Substitutions in a nanobody against a Proteus PEP-utilizing enzyme

Target, the enzyme or one domain of it: MPNSINTNEHQLKGLAGSAGIIEGEVYLVHGPENFAEFPQNAILVARTTNPAWTALFYRASGIITESGGPLSHGAVTARELGLPAIMGVRNVLNILKNGQRVKVDGQKGVIEILS

Starting nanobody (VHH): QVQLVESGGGLVQAGGSLRLSCAVSGRTSSINAVGWFRQAPGKEREFVAGITERTGALYVADSAKGRFTISRDNAKNSVYLQMDSLKPEDTALYYCAASESPSPEWLLNPDGYDYWGQGTQVTVSS

This is the structural model for those sequences.
Amino acid sequence: MPNSINTNEHQLKGLAGSAGIIEGEVYLVHGPENFAEFPQNAILVARTTNPAWTALFYRASGIITESGGPLSHGAVTARELGLPAIMGVRNVLNILKNGQRVKVDGQKGVIEILS
Amino acid sequence: QVQLVESGGGLVQAGGSLRLSCAVSGRTSSINAVGWFRQAPGKEREFVAGITERTGALYVADSAKGRFTISRDNAKNSVYLQMDSLKPEDTALYYCAASESPSPEWLLNPDGYDYWGQGTQVTVSS
């Protein structure tokens, strides 16, 4: 198969939020009820983030959001903490599932689903 | 307090490969990132690749993307730079560096690194 950028179901695209490349397991966070269960070094996937969610960033290894862009609170905080981040990934909470492994390239804005 | 020792440099023909190693010792609990830099004669020291300590996130300079791979072996407290498809313009003294900086936005800037090795020479002949 060619190694070109692929638009199939194994790759998602968003807006670059914070540079860096990380592989990790997805954990969906819909709200504060998911905070206690958030695994150390998981990839945080959420609709949006705000200051109340900053504590999760210290446990996350990467950030993916459905809304926001490079100047959003989530992107700025991710850059300050050195976390790869991709913003604006439409419908990501319905596409990704807890436990899936992904590769996040925060500079390219590309998510590769690995399993 | 923190010592870095590079190895693996040498002379190689264009298109060849080298693997650089950086052994990290001393009080390493304060280290937030390890990076590789290089300096060719008459040029400023430039970032090549880096890895963050907590998450293992990877950063690679555009000039090295697709050719160089950085990795970490926690059991050996070592960071590696695998250099493939080498070009004469990759000829430089390569340094390993470690940063205690709380903000990783400094990862590409030599000024953000607190400890430096002595360097290992990589020479790529045409």

The site combined a target strand around Ile21, neighboring loops and two helical segments. In the binder's CDR2, Arg54 hydrogen-bonded to target Asn41 and the backbone of target Tyr58 and Ala60, Leu58 paired backbones with target Ile21, and Tyr59 bonded to the backbone of target Ala19 and Gly82. Binder Thr55, Ala57 and, in CDR3, Pro104 rested against target Ser61, Pro84 and Gly82, respectively. Framework Lys65 bonded to target Gln107.

Numbering is sequential along each chain, and all substitutions were in the binder. Each trial was compared with the template, the best design up to that point. All structures and outcomes here are a model's predictions, unverified by experiment.

1. p.Pro104Val was strongly favored by the calculation and became the template. Proline had touched only target Gly82; valine kept that contact, lay against target Arg79 and formed a backbone hydrogen bond with it. Binder Pro102 also gained a backbone bond to target Gly82. Proline lacks an amide hydrogen, so replacing it probably helped CDR3 pair with the target's main chain.

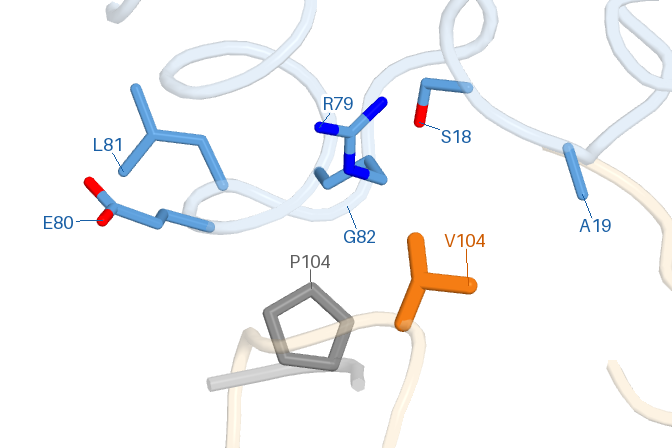
p.Pro104Val, with the old side chain gray, the new one orange and target residues, including Arg79 and Gly82, blue. These views use one predicted model apiece and draw its polar contacts as dashes; the discussion ignores those that don't recur across predictions.

2. p.Leu58Thr + p.Pro102Arg left predicted binding essentially unchanged, and the template stayed. Both positions kept their backbone bonds, to target Ile21 and Gly82 respectively. Arginine added a contact with target Leu81, without net benefit to the pair.

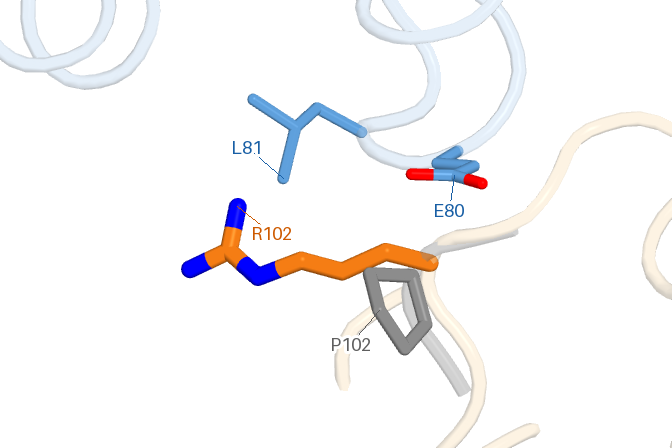
p.Pro102Arg beside target Glu80 and Leu81.

3. p.Arg54Asn + p.Gly56Phe greatly reduced predicted binding. The model could not place this variant reliably. Asparagine was probably too short to reproduce arginine's hydrogen bonds, while phenylalanine may have crowded target Ile21 and Ile22, which glycine had only grazed. The two effects were not separated.

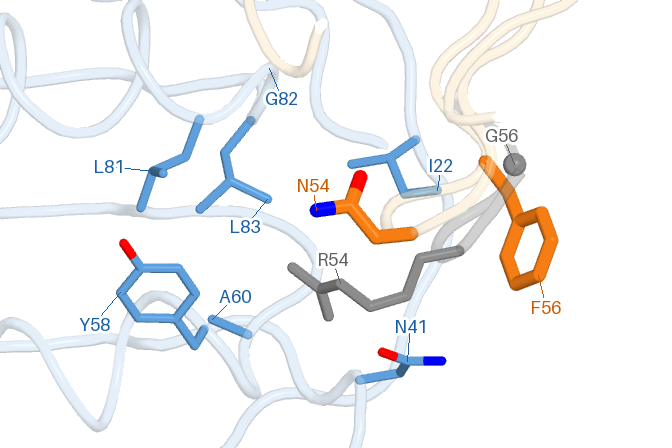
p.Arg54Asn + p.Gly56Phe laid onto the template's pose, near target Ile22, Asn41, Tyr58 and Ala60.

4. p.Ala57Leu + p.Pro102Phe was strongly disfavored. No dependable binding arrangement emerged. Leucine may have been too large for alanine's place against target Pro84, or phenylalanine may have disturbed the CDR3 backbone bond to target Gly82.

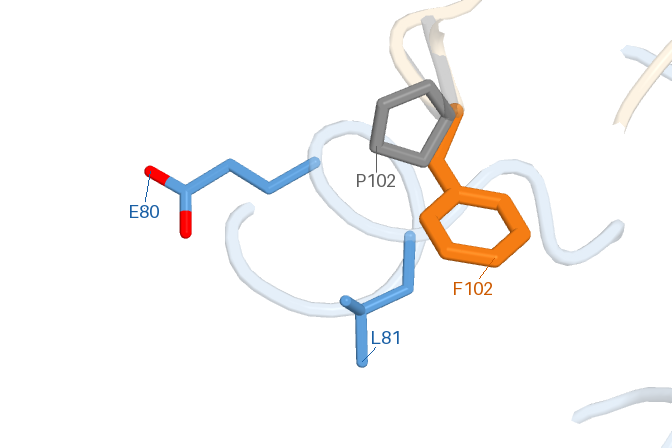
p.Pro102Phe laid onto the template's pose, near target Glu80 and Leu81.

5. The predicted effect of p.Ser103Asn was about neutral, and it was not kept. Serine in CDR3 had only brushed target Arg79 and Glu80. The slightly longer asparagine settled against Glu80, but this closer contact apparently added little.

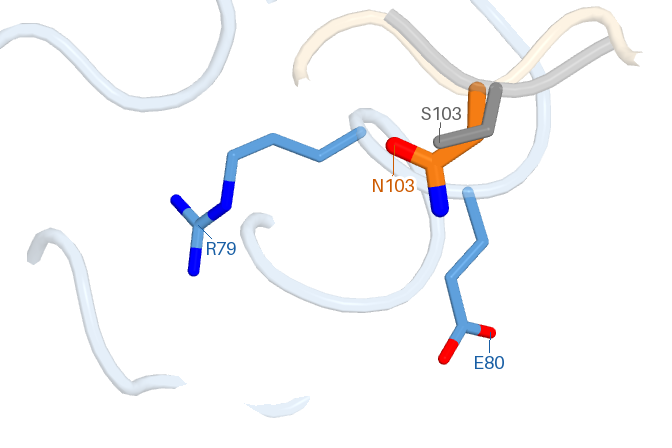
p.Ser103Asn beside target Arg79 and Glu80.

6. p.Arg54Phe made the nanobody far less likely to bind, by the model. Its placement on the target became uncertain. A phenyl ring cannot donate the hydrogen bonds that arginine made to target Asn41, Tyr58 and Ala60, so this lone substitution suggested that the polar network anchored CDR2.

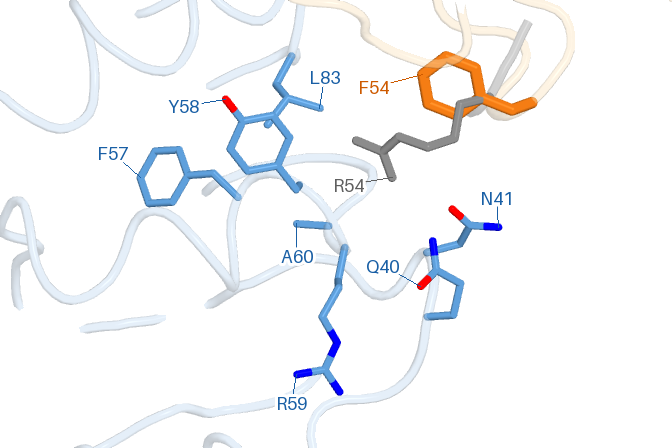
p.Arg54Phe among target Asn41, Tyr58, Arg59 and Ala60.

7. p.Gly56Thr + p.Leu58Phe had a large negative predicted effect. Threonine, like glycine, hardly met the target strand, and phenylalanine kept the backbone bond to target Ile21 while adding contact with that residue. However, binder Tyr59 lost its bond to the backbone of target Ala19. The added bulk may have shifted CDR2.

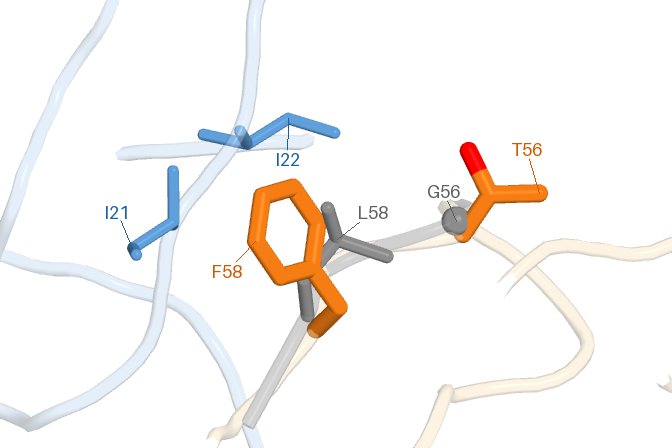
p.Gly56Thr + p.Leu58Phe beside target Ile21 and Ile22.

8. p.Arg54Phe + p.Leu58Phe was expected to give a much weaker binder. The model found no convincing complex. Removing arginine's hydrogen-bond donors was probably sufficient, as in trial 6, so little could be learned about position 58.

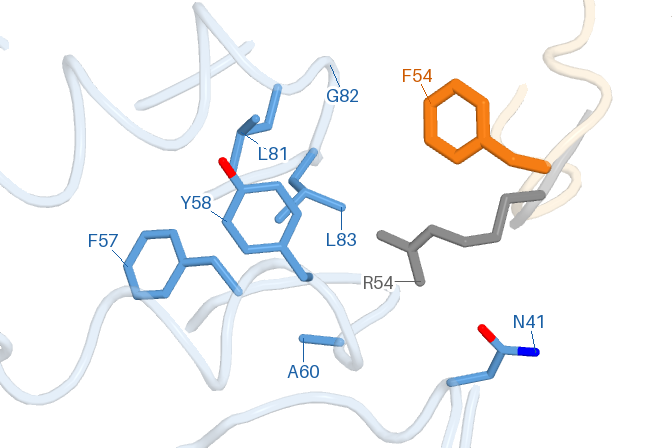
p.Arg54Phe with target Asn41, Tyr58, Ala60 and Leu83.

9. p.Leu58Ile + p.Trp106Lys improved predicted binding, and both substitutions entered the template. Isoleucine kept the backbone bond to target Ile21, and neither residue at CDR3 position 106 made lasting target contact. The contacts therefore did not explain the gain. Beta-branched residues suit strand pairing, but threonine, also beta-branched, had brought no evident gain in trial 2.

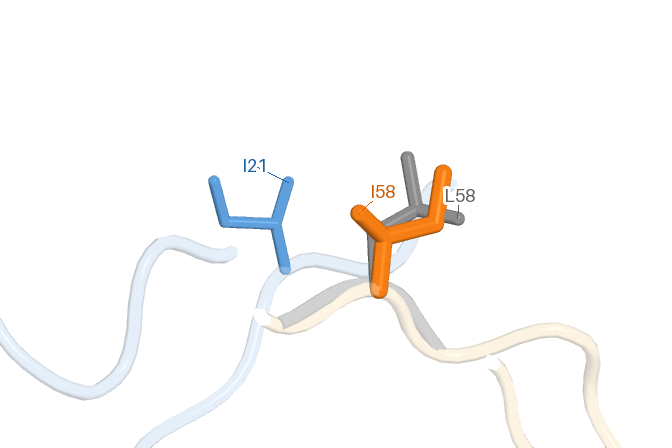
p.Leu58Ile beside target Ile21.

10. The calculation strongly disfavored p.Thr55Trp. Threonine had sat against target Ser61, whereas the tryptophan variant could not be positioned with confidence. The large indole probably did not fit against this target loop, immediately beside binder Arg54.

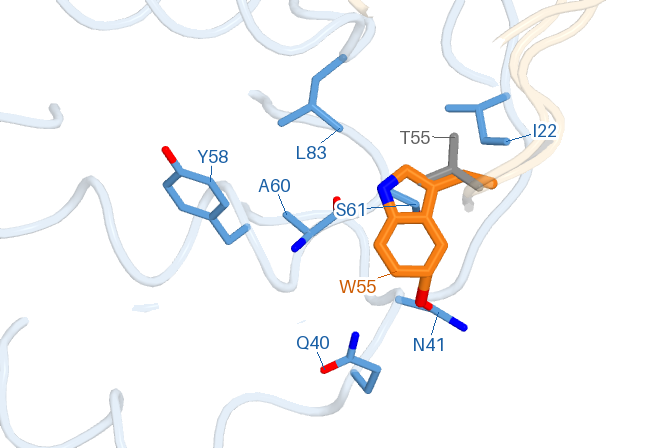
p.Thr55Trp among target Ile22, Asn41, Ala60 and Ser61.

11. With p.Ser103Trp, predicted binding was sharply reduced. Serine lay against target Glu80 in this template, and tryptophan did too, but binder Tyr59 lost its bond to the backbone of target Ala19. Accommodating a large ring in CDR3 may have moved the nanobody enough to affect CDR2.

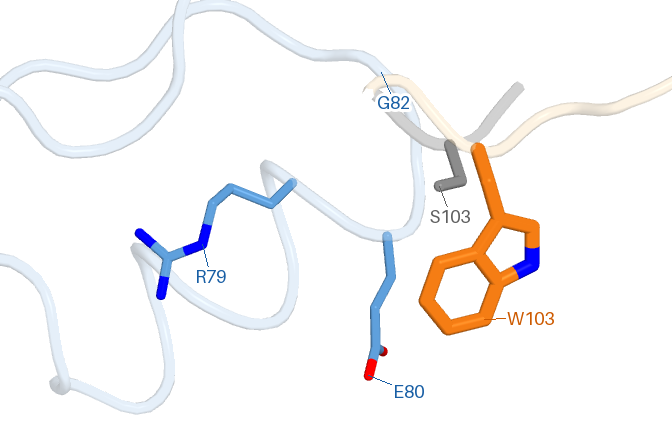
p.Ser103Trp beside target Arg79, Glu80 and Gly82.

12. p.Ser101Ala + p.Pro102Arg was expected to give a stronger binder and became the template. Position 101 had no persistent target contact before or after. Arginine touched target Leu81 and paired backbones with target Gly82, as proline by now also did, so these contacts left the gain unexplained. A change in CDR3 conformation was possible, but neither substitution could be credited alone, and arginine had been part of a neutral pair in trial 2.

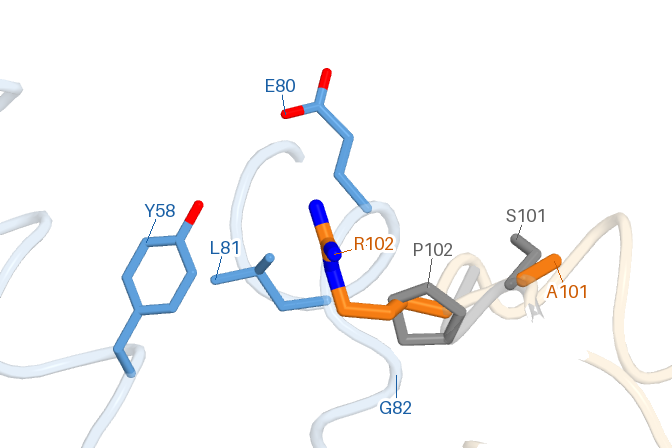
p.Ser101Ala + p.Pro102Arg with target Tyr58, Glu80, Leu81 and Gly82.

13. By the model, p.Gly56Val + p.Tyr59Asp was far less likely to bind. No reliable complex was obtained. Tyrosine had covered target Ala19 and Gly20 and bridged the backbones of target Ala19 and Gly82, which a short, charged aspartate was unlikely to do. Valine may also have strained the loop at the former glycine.

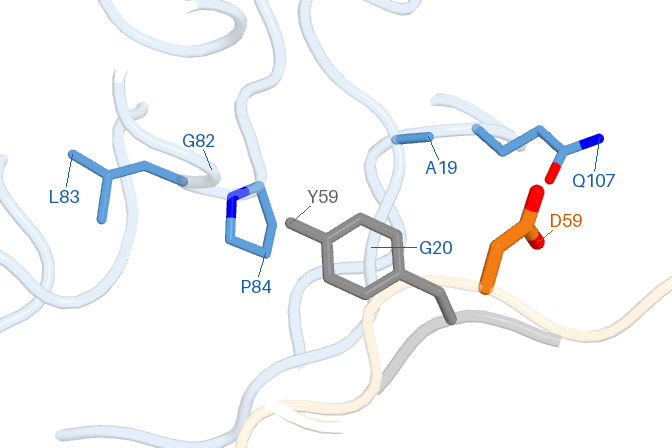
p.Tyr59Asp laid onto the template's pose, near target Ala19, Gly20 and Gly82.

14. The predicted effect of p.Thr55Ser + p.Arg102Phe was strongly negative. Serine still met target Ser61, and phenylalanine kept the contacts with target Leu81 and Gly82. Binder Arg54, however, lost its bond to target Asn41 and another that the template made to the backbone of target Arg59. Either substitution might have unsettled this anchor.

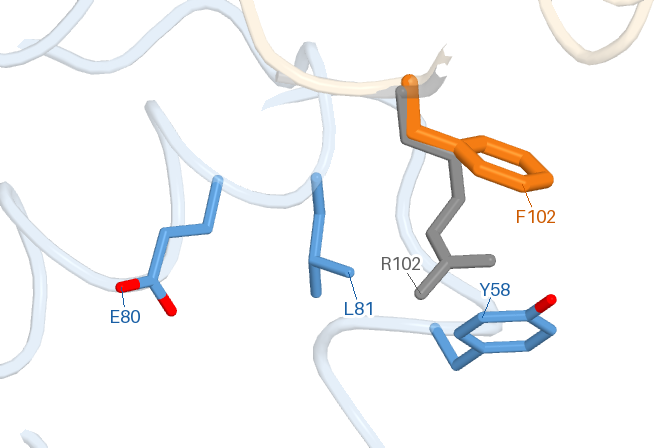
p.Arg102Phe beside target Tyr58, Glu80 and Leu81.

15. p.Ser103Tyr was heavily disfavored by the calculation. Tyrosine stayed against target Glu80 but lacked the backbone bond that serine now made with it, and binder Arg54 lost its bond to the backbone of target Arg59. As with tryptophan, an aromatic ring here seemed to disturb bonding elsewhere.

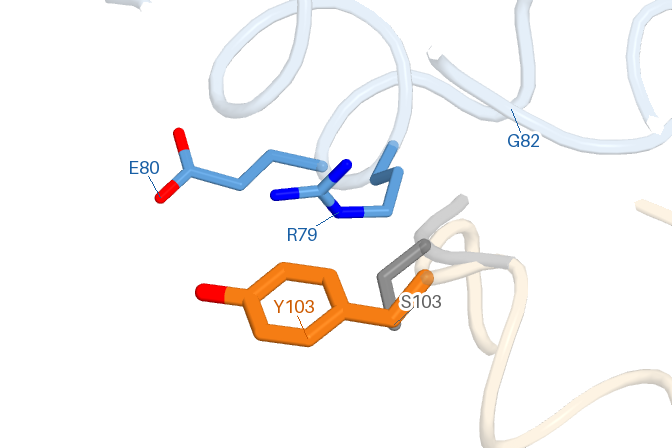
p.Ser103Tyr beside target Arg79, Glu80 and Gly82.

16. Predicted binding was much reduced by p.Gly56Pro + p.Arg102Lys. The model did not settle on a trustworthy orientation. Rigid proline may have distorted CDR2 near target Ile21 and Ile22. Lysine preserved arginine's charge at the position facing target Leu81 and seemed the milder change, although it was not tested alone.

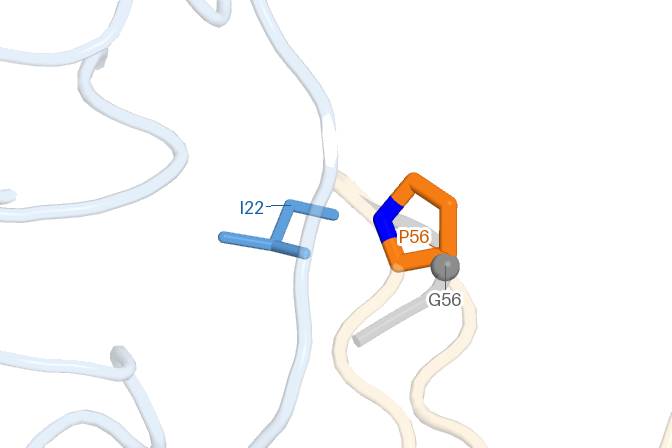
p.Gly56Pro laid onto the template's pose, near target Ile22.

The best design was the template from trial 12, carrying p.Leu58Ile + p.Ser101Ala + p.Pro102Arg + p.Pro104Val + p.Trp106Lys. Its predicted binding was greatly improved over the start, and its interface was modelled with confidence.

Final nanobody: QVQLVESGGGLVQAGGSLRLSCAVSGRTSSINAVGWFRQAPGKEREFVAGITERTGAIYVADSAKGRFTISRDNAKNSVYLQMDSLKPEDTALYYCAASEARSVEKLLNPDGYDYWGQGTQVTVSS

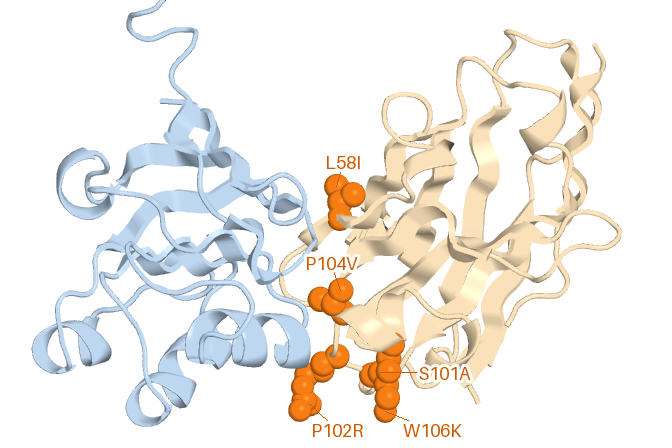
The final complex, with the target pale blue, the binder pale orange and side chains that differ from the start as orange spheres.

Overall, the predictions favored a binder that hydrogen-bonded to this target's backbone. In CDR2, that meant a long hydrogen-bond donor, Arg54, reaching target Asn41 and the backbone of target residues 58 to 60, and Tyr59, whose ring and hydroxyl suited target Ala19, Gly20 and Gly82. Small residues were retained at binder positions 55 to 57, while Ile58 paired with target Ile21. Framework Asp62 and Lys65 added polar contacts with target Gln107.

In CDR3, binder Arg102, Ser103 and Val104 paired backbones with target Gly82, Glu80 and Arg79, respectively. Valine in place of proline at 104 was the clearest single gain, and position 103 accepted small polar side chains. The predictions argued against aromatic residues at binder positions 54, 55 and 103. On the weaker evidence of paired substitutions, they also argued against replacing Gly56 or Tyr59, enlarging Ala57, or placing phenylalanine at 58 or 102.